The target is a MEKHLA domain-containing protein from Cyanophyceae.

Target sequence: MTTQPWLTPAAIAQVQLILDSYHHWFGADLIDRSESPQKQAAILFDAPLVVFSHGTEADPIYNYGSRLGLELWERSWEELLQMPSRQSAEPLAQVQAERNQLLASSRSYGFKTGFSGVRITKSGKRVRIEDVKLWDLLDPAGNYRGQAAVYSKWTNLD

Starting minibinder sequence: MTPEERAELVELIFDLIIFVENEEARADPDDEDDRRLARAARRLIWRLFDFLTPDEKQRLAEMMYEYNREHGGDGYDDYF

The two are predicted to dock like this:
Amino acid sequence: MTTQPWLTPAAIAQVQLILDSYHHWFGADLIDRSESPQKQAAILFDAPLVVFSHGTEADPIYNYGSRLGLELWERSWEELLQMPSRQSAEPLAQVQAERNQLLASSRSYGFKTGFSGVRITKSGKRVRIEDVKLWDLLDPAGNYRGQAAVYSKWTNLD
Amino acid sequence: MTPEERAELVELIFDLIIFVENEEARADPDDEDDRRLARAARRLIWRLFDFLTPDEKQRLAEMMYEYNREHGGDGYDDYF
């Protein structure tokens, strides 16, 4: 068991996908790209940003979370990697999200900005996340690999 | 392309993104034609961004921000 799972080869590759795709959609870099991929993974994990991504499963599972994101959700890296992305939503929203994901397939068409929503932490706290950016992850051949989100603003609702 | 033509292209790409997202929400996941169309639309939009400058991409992000503030910023959002 690794003590820094966010610096494994798989996590480093996922960070490159997140950052390359971010640049493709937004025309800017989320973090400085001049350092090695390994250092970029360390920088992103410790950035003052909540960053999550999920994969391409029919019920998408998280496959990355920044330190701030893990702290906000009150979840470990291992817990996150077993977590369906819909599970962070309120109960009624989880049912609607599950249905929408099944009907709309695992694909989206680019990015969203400026949205907000309510998320539920492991202990049941309600958090309103704000000014969220969401973008498709695409490999160099243009194949969909999941989605990522980033935000740095939230309000505790409890 | 002229500046006016590029501005029109940006507007058209924005409209296409919104249209495709709405059609994706209506798509039947068991219908192969719907799945094929969704794959093609995703690839088209992705490829169109190869032709955009960084400023044009940032413009689209601003347009999306304003759109979502008006149409669903506080609602349920099922991407995360």

All structures and binding effects described here are predicted by computation, not measured in a laboratory.

The first trial makes the change Ala61→Tyr in helix 3 of the starting binder, which serves as the template, the best design so far. Predicted affinity falls sharply. Ala61 rests against target Phe26 and makes a backbone hydrogen bond to Thr113, whereas the variant cannot be placed reliably on the target. There is probably too little room for a ring.

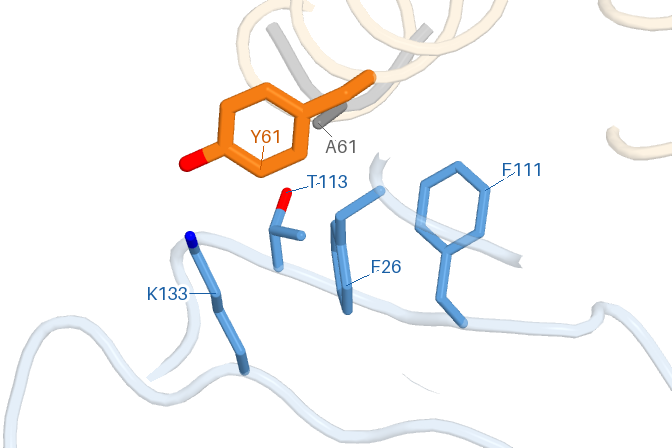
Ala61→Tyr near target Phe26, Phe111 and Thr113, with the old side chain gray, the new one orange and target residues blue. Here and below, any dashes link polar atoms that lie close in one sampled model; only those that persist from model to model count as bonds in the text.

With Asp77→Asn, in the binder's C-terminal loop, the design is predicted to perform on a par with the template. The aspartate only brushes target Lys112. The neutral amide hydrogen-bonds to target Asn100, with no evident benefit.

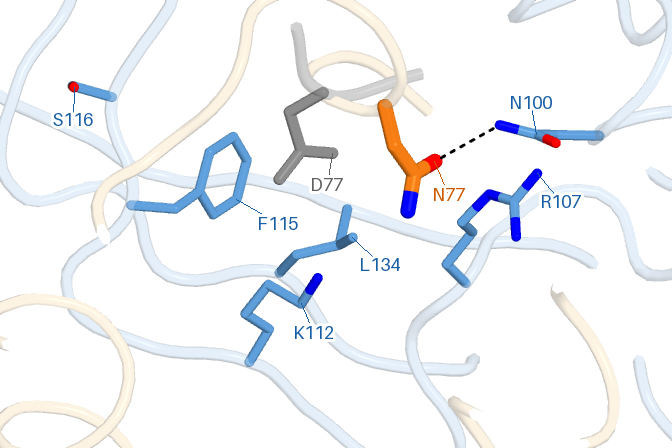
Asp77→Asn with target Asn100, Arg107 and Lys112.

Phe49→Leu, in helix 2, lowers modelled binding. The phenylalanine lies against target His24, Trp25 and Phe111, and leucine keeps Trp25 and Phe111. Binder Trp46 also loses packing with target His24 and Gly142, and binder Arg42 with Tyr144. New backbone hydrogen bonds to target Arg99 apparently do not compensate.

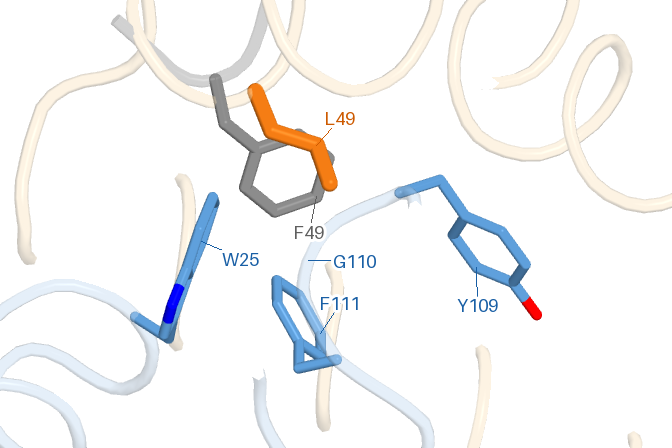
Phe49→Leu near target Trp25 and Phe111, with the old binder overlaid on the new pose.

The Phe49→Val variant is judged about equivalent to the template in predicted binding. Valine, like leucine, keeps Trp25 and Phe111 and gives up His24, so that loss alone cannot explain the leucine result. Here binder Trp46 holds its contacts, and Leu60 and Ala61 settle against target Phe111, perhaps offsetting the smaller side chain and some lost packing nearby.

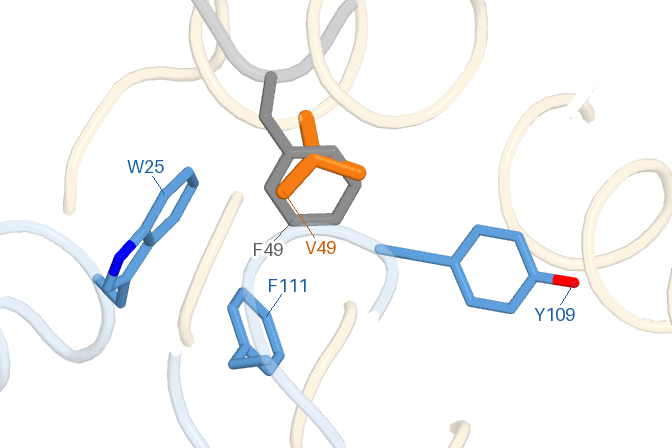
Phe49→Val near target Trp25 and Phe111, with the old binder overlaid on the new pose.

Arg43→Gln in helix 2 leaves computed binding flat. Arginine grazes target Ala141 and Gly142, and glutamine just Gly142, so the charge seems to matter little at this edge.

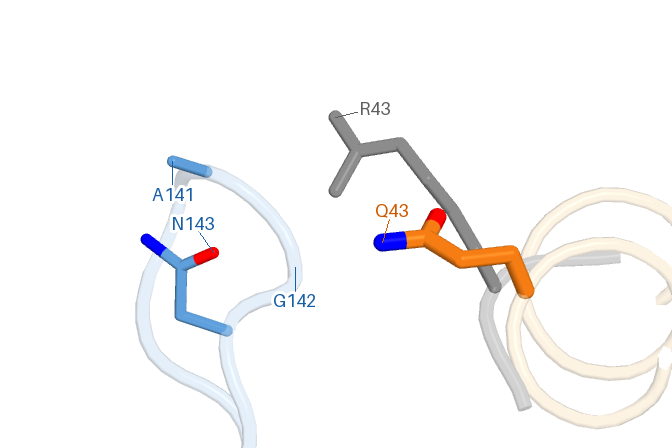
Arg43→Gln beside target Ala141, Gly142 and Asn143.

Predicted affinity for Glu21→Asp + Pro54→Phe goes down steeply. In the template, Glu21 in helix 1 lightly touches target Tyr109, Phe111 and Lys112, while Pro54 in helix 3 sits against target Gly27. The variant has no dependable bound structure. The shorter acid or the bulky ring could be responsible, as neither is tested alone.

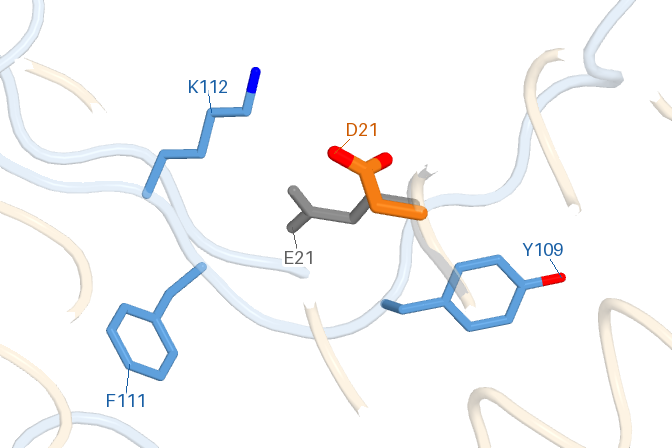
Glu21→Asp near target Tyr109, Phe111 and Lys112, with the variant overlaid on the template's pose.

The Tyr76→Leu form, changed in the C-terminal loop, is predicted to outperform the template. Tyrosine makes only glancing contact with target Gln96. Leucine instead nestles against target Phe115, Ser116 and Val132, and binder Asn68 gains packing with Phe115. A compact, nonpolar side chain seems to suit this largely hydrophobic strand surface. The variant becomes the template.

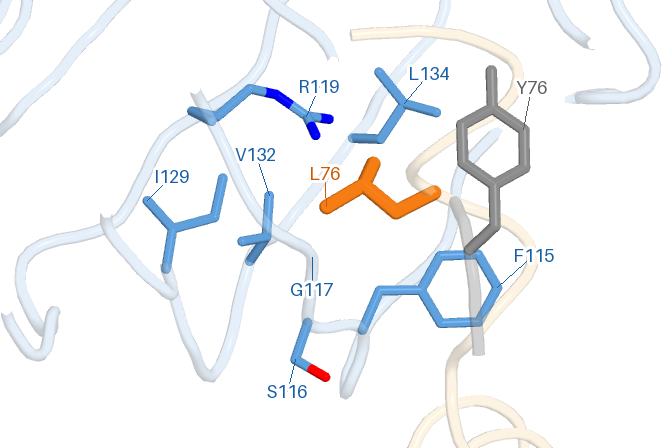
Tyr76→Leu with target Phe115, Ser116 and Val132, the old binder overlaid on the new pose.

With Arg26→Asp + Ala38→Glu, modelled binding goes up. Binder position 26, in the loop after helix 1, has no lasting target contact before or after. In helix 2, Ala38 only skims target Tyr109, whereas glutamate lies against that ring and forms a salt bridge with target Arg107. Binder Glu21 gains a hydrogen bond to the Tyr109 backbone, while binder Gln58 loses one to Gly27. The new charge pair is a plausible cause, but neither change is isolated. Both join Leu76 in the template.

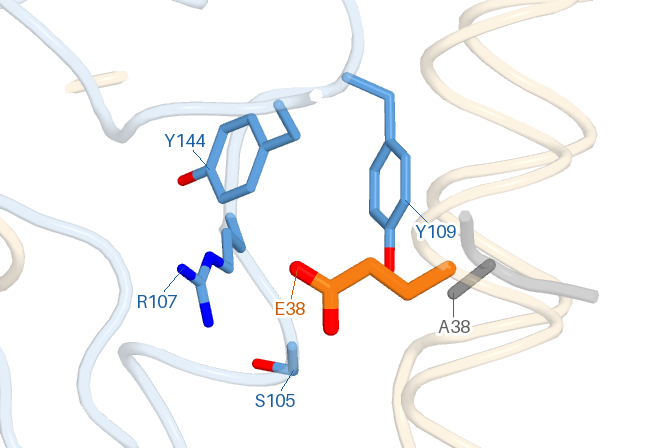
Ala38→Glu with target Ser105, Arg107 and Tyr109.

Tyr79→Asp, next to the binder's C-terminus, is judged worse than the template in predicted binding. The tyrosine loosely touches target Tyr62, Ser85, Ser88, Gln96 and Arg119. Aspartate finds no steady partner, and binder Ala41 loses its packing with target Tyr109. The ring may contribute more than its light contacts suggest.

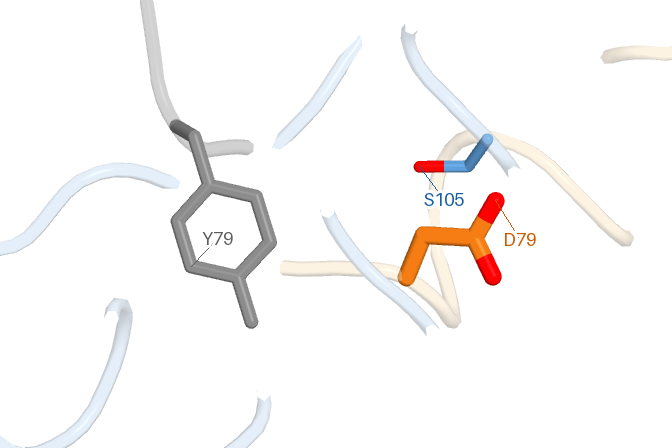
Tyr79→Asp with target Ser105, the old binder overlaid on the new pose.

Tyr79→Asp + Phe80→Ile also puts computed binding below the template's. The terminal Phe80 occupies a pocket lined by target Phe52, His54, Tyr62, Leu134, Gln147 and Ala149, with a backbone hydrogen bond to Arg119. Isoleucine keeps most of this, losing Leu134 but reaching Ser53 and Ala148, while Asp79 makes only faint contacts. Since Tyr79→Asp is unfavorable alone, the isoleucine need not be at fault.

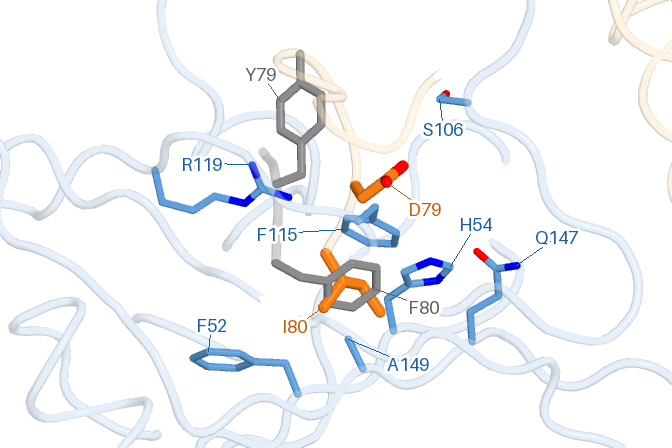
Tyr79→Asp + Phe80→Ile with target Phe52, His54, Arg119 and Gln147.

Predicted affinity for Asp77→Trp + Phe80→Ile drops a long way. In the template, Asp77 just reaches target Phe115 and Phe80 fills its pocket, but the variant yields no convincing complex. Isoleucine occupies that pocket in the previous trial, so suspicion falls on the tryptophan.

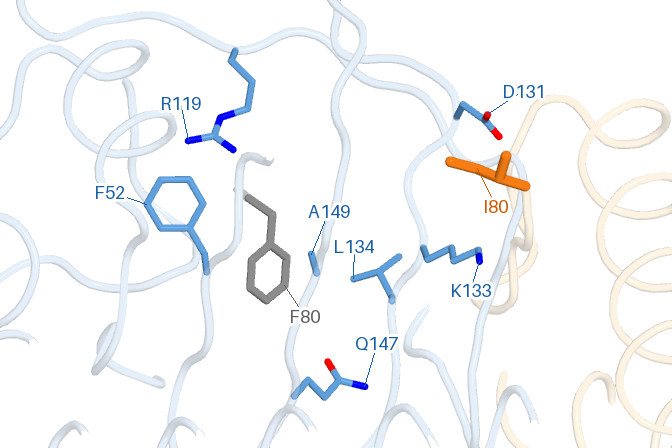
Phe80→Ile near target Phe52, Arg119 and Leu134, with the variant overlaid on the template's pose.

The Phe49→Val + Asp74→Glu form is expected to bind about as well as the template. Valine now keeps target His24 and Trp25 but loses Phe111, and binder Asp50 moves against His24. In the C-terminal loop, Asp74 hydrogen-bonds to target Ser116 and pairs with Arg128. The longer glutamate retains only the salt bridge, which suggests the hydrogen bond is dispensable.

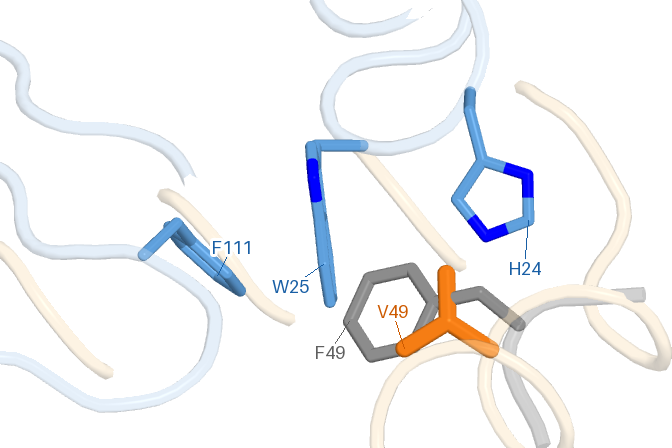
Phe49→Val with target His24, Trp25 and Phe111.

With Lys57→Phe + Gly73→Ile, modelled binding falls steeply. Lys57 in helix 3 runs along target His24, Trp25, Phe26 and Gly27 and hydrogen-bonds to the His24 backbone, while the binder's loop residue Gly73 brushes Phe115 and Ser116. No reliable placement emerges for the variant. Phenylalanine cannot make lysine's side-chain hydrogen bond, and isoleucine may restrict a loop that needs glycine's flexibility, but their effects cannot be separated.

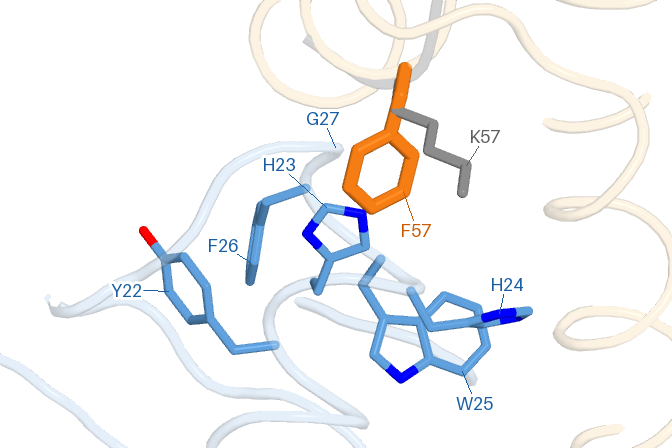
Lys57→Phe near target His24, Trp25, Phe26 and Gly27, with the variant overlaid on the template's pose.

Asp77→Trp on its own is judged far worse than the template in predicted binding. The aspartate's slight contact with target Phe115 gives way to a complex that cannot be modelled with confidence, so this change is enough to account for the result with Phe80→Ile. Because the similarly sized asparagine is tolerated in an earlier template, bulk is a likelier problem than lost charge.

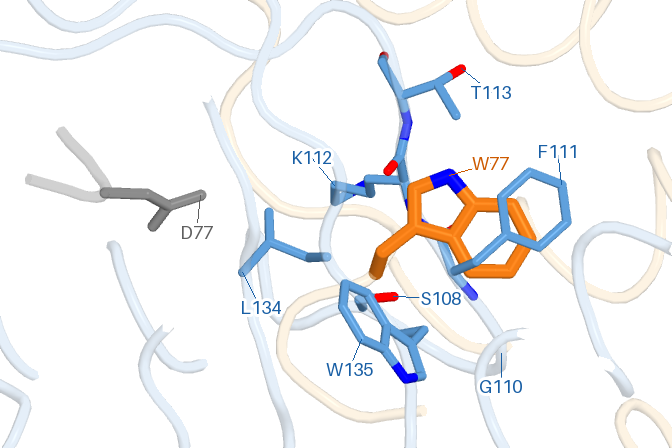
Asp77→Trp with target Phe111, Lys112 and Leu134, the variant overlaid on the template's pose.

Tyr79→Ala takes computed binding down. Alanine still skims target Tyr62, Ser85 and Ser88, and now His54 and Arg86, but no longer reaches Gln96 or Arg119. Binder Tyr65 gains a hydrogen bond to target Asp131, while binder Glu21 loses a salt bridge to Lys112. With alanine and aspartate both unfavorable, the missing tyrosine side chain looks more important than the replacement's charge.

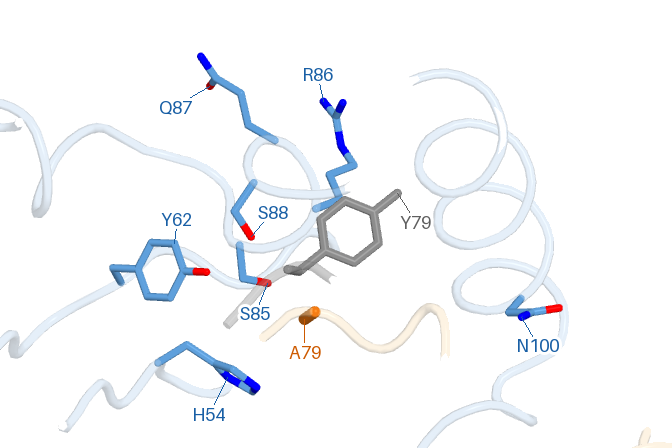
Tyr79→Ala with target His54, Tyr62, Ser85 and Ser88.

Predicted affinity for Asp26→Gly + Tyr79→Lys decreases. Binder position 26 again has no stable partner on the target. Lysine trades the tyrosine's light contacts for a backbone hydrogen bond to target Ser85 and brings a positive charge close to target Arg107. Repulsion may add to the cost of losing the ring, though the glycine could also contribute.

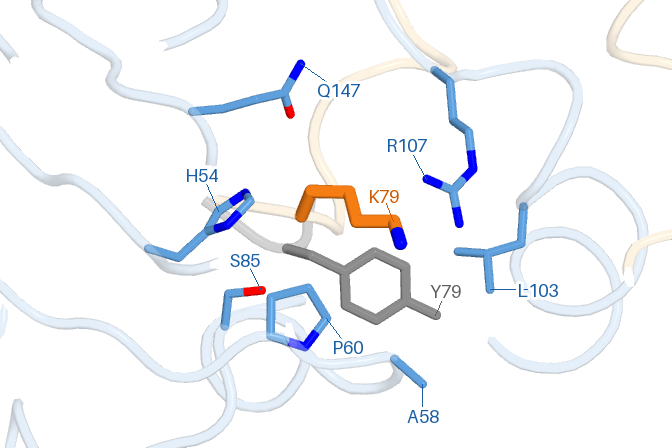
Tyr79→Lys with target His54, Ser85 and Arg107, the old binder overlaid on the new pose.

Phe49→Val, made alone on the current template, is predicted to perform on a par with it. Valine keeps target His24 and Trp25 and loses Phe111, while binder Asp50 picks up His24. Binder Glu21 loses its salt bridge to target Lys112, and Ala41 its contact with Tyr109, so neither loss by itself explains the results at position 79. The match with Phe49→Val + Asp74→Glu suggests that Glu74 is roughly neutral.

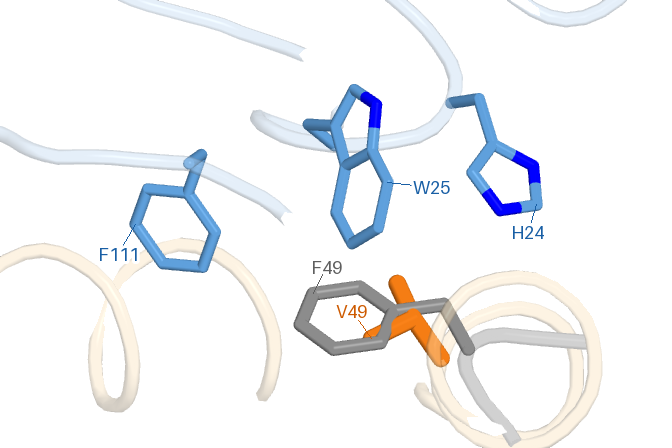
Phe49→Val beside target His24, Trp25 and Phe111.

With Arg35→Trp + Tyr79→Trp, modelled binding goes down sharply. Arg35 in helix 2 has no persistent target contact, Tyr79 has only light ones, and the variant has no trustworthy bound structure. The contacts do not explain so large a drop, and either tryptophan could cause it.

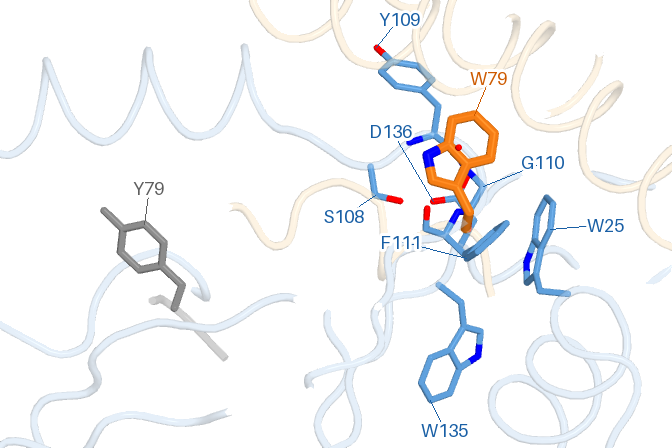
Tyr79→Trp with target Trp25, Tyr109 and Phe111, the variant overlaid on the template's pose.

The best design overall carries Arg26→Asp + Ala38→Glu + Tyr76→Leu. It is predicted to bind far better than the starting binder, with a confidently modelled interface.

Final sequence: MTPEERAELVELIFDLIIFVENEEADADPDDEDDRRLERAARRLIWRLFDFLTPDEKQRLAEMMYEYNREHGGDGLDDYF

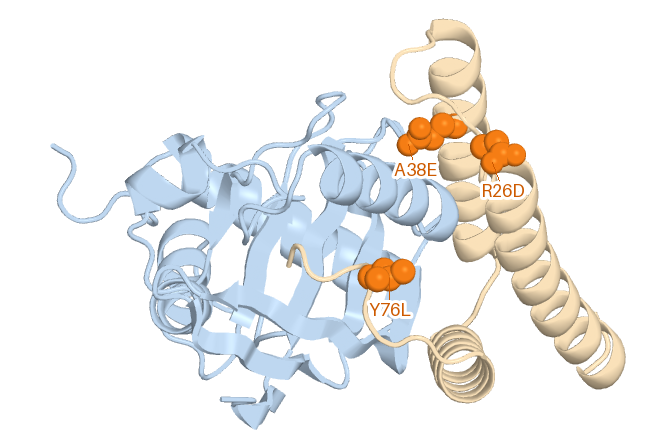
The final complex, with the target pale blue, the binder pale orange and the side chains that differ from the start as orange spheres.

For this target, the predictions favor a binder that covers the patch from His24 to Gly27 and neighboring Phe111. Binder Trp46, Phe49, Pro54, Lys57, Ala61 and Met64 do this, combining hydrophobic packing with hydrogen bonds to His24. Position 61 appears to need a small side chain, and position 49 accepts phenylalanine or valine more readily than leucine. Target Tyr109 is surrounded by binder Val20, Glu21, Glu24, Glu38, Ala41, Arg42 and Ile45. Complementary charges border these surfaces, with binder Glu21, Glu38, Arg42 and Asp74 pairing with target Lys112, Arg107, Asp136 and Arg128, respectively.

In the C-terminal loop, the predictions favor an acid at 74, a small polar residue at 77, tyrosine at 79 and a hydrophobic residue at 80 for the pocket by target Phe52 and Tyr62. Leucine is preferred to tyrosine at 76, although its packing near target Phe115 is not among the final model's steady contacts. The changes to avoid are large aromatics at 61 or 77 and the tested replacements of Tyr79. Glu21→Asp + Pro54→Phe, Lys57→Phe + Gly73→Ile and Arg35→Trp + Tyr79→Trp are also strongly disfavored, though only as pairs.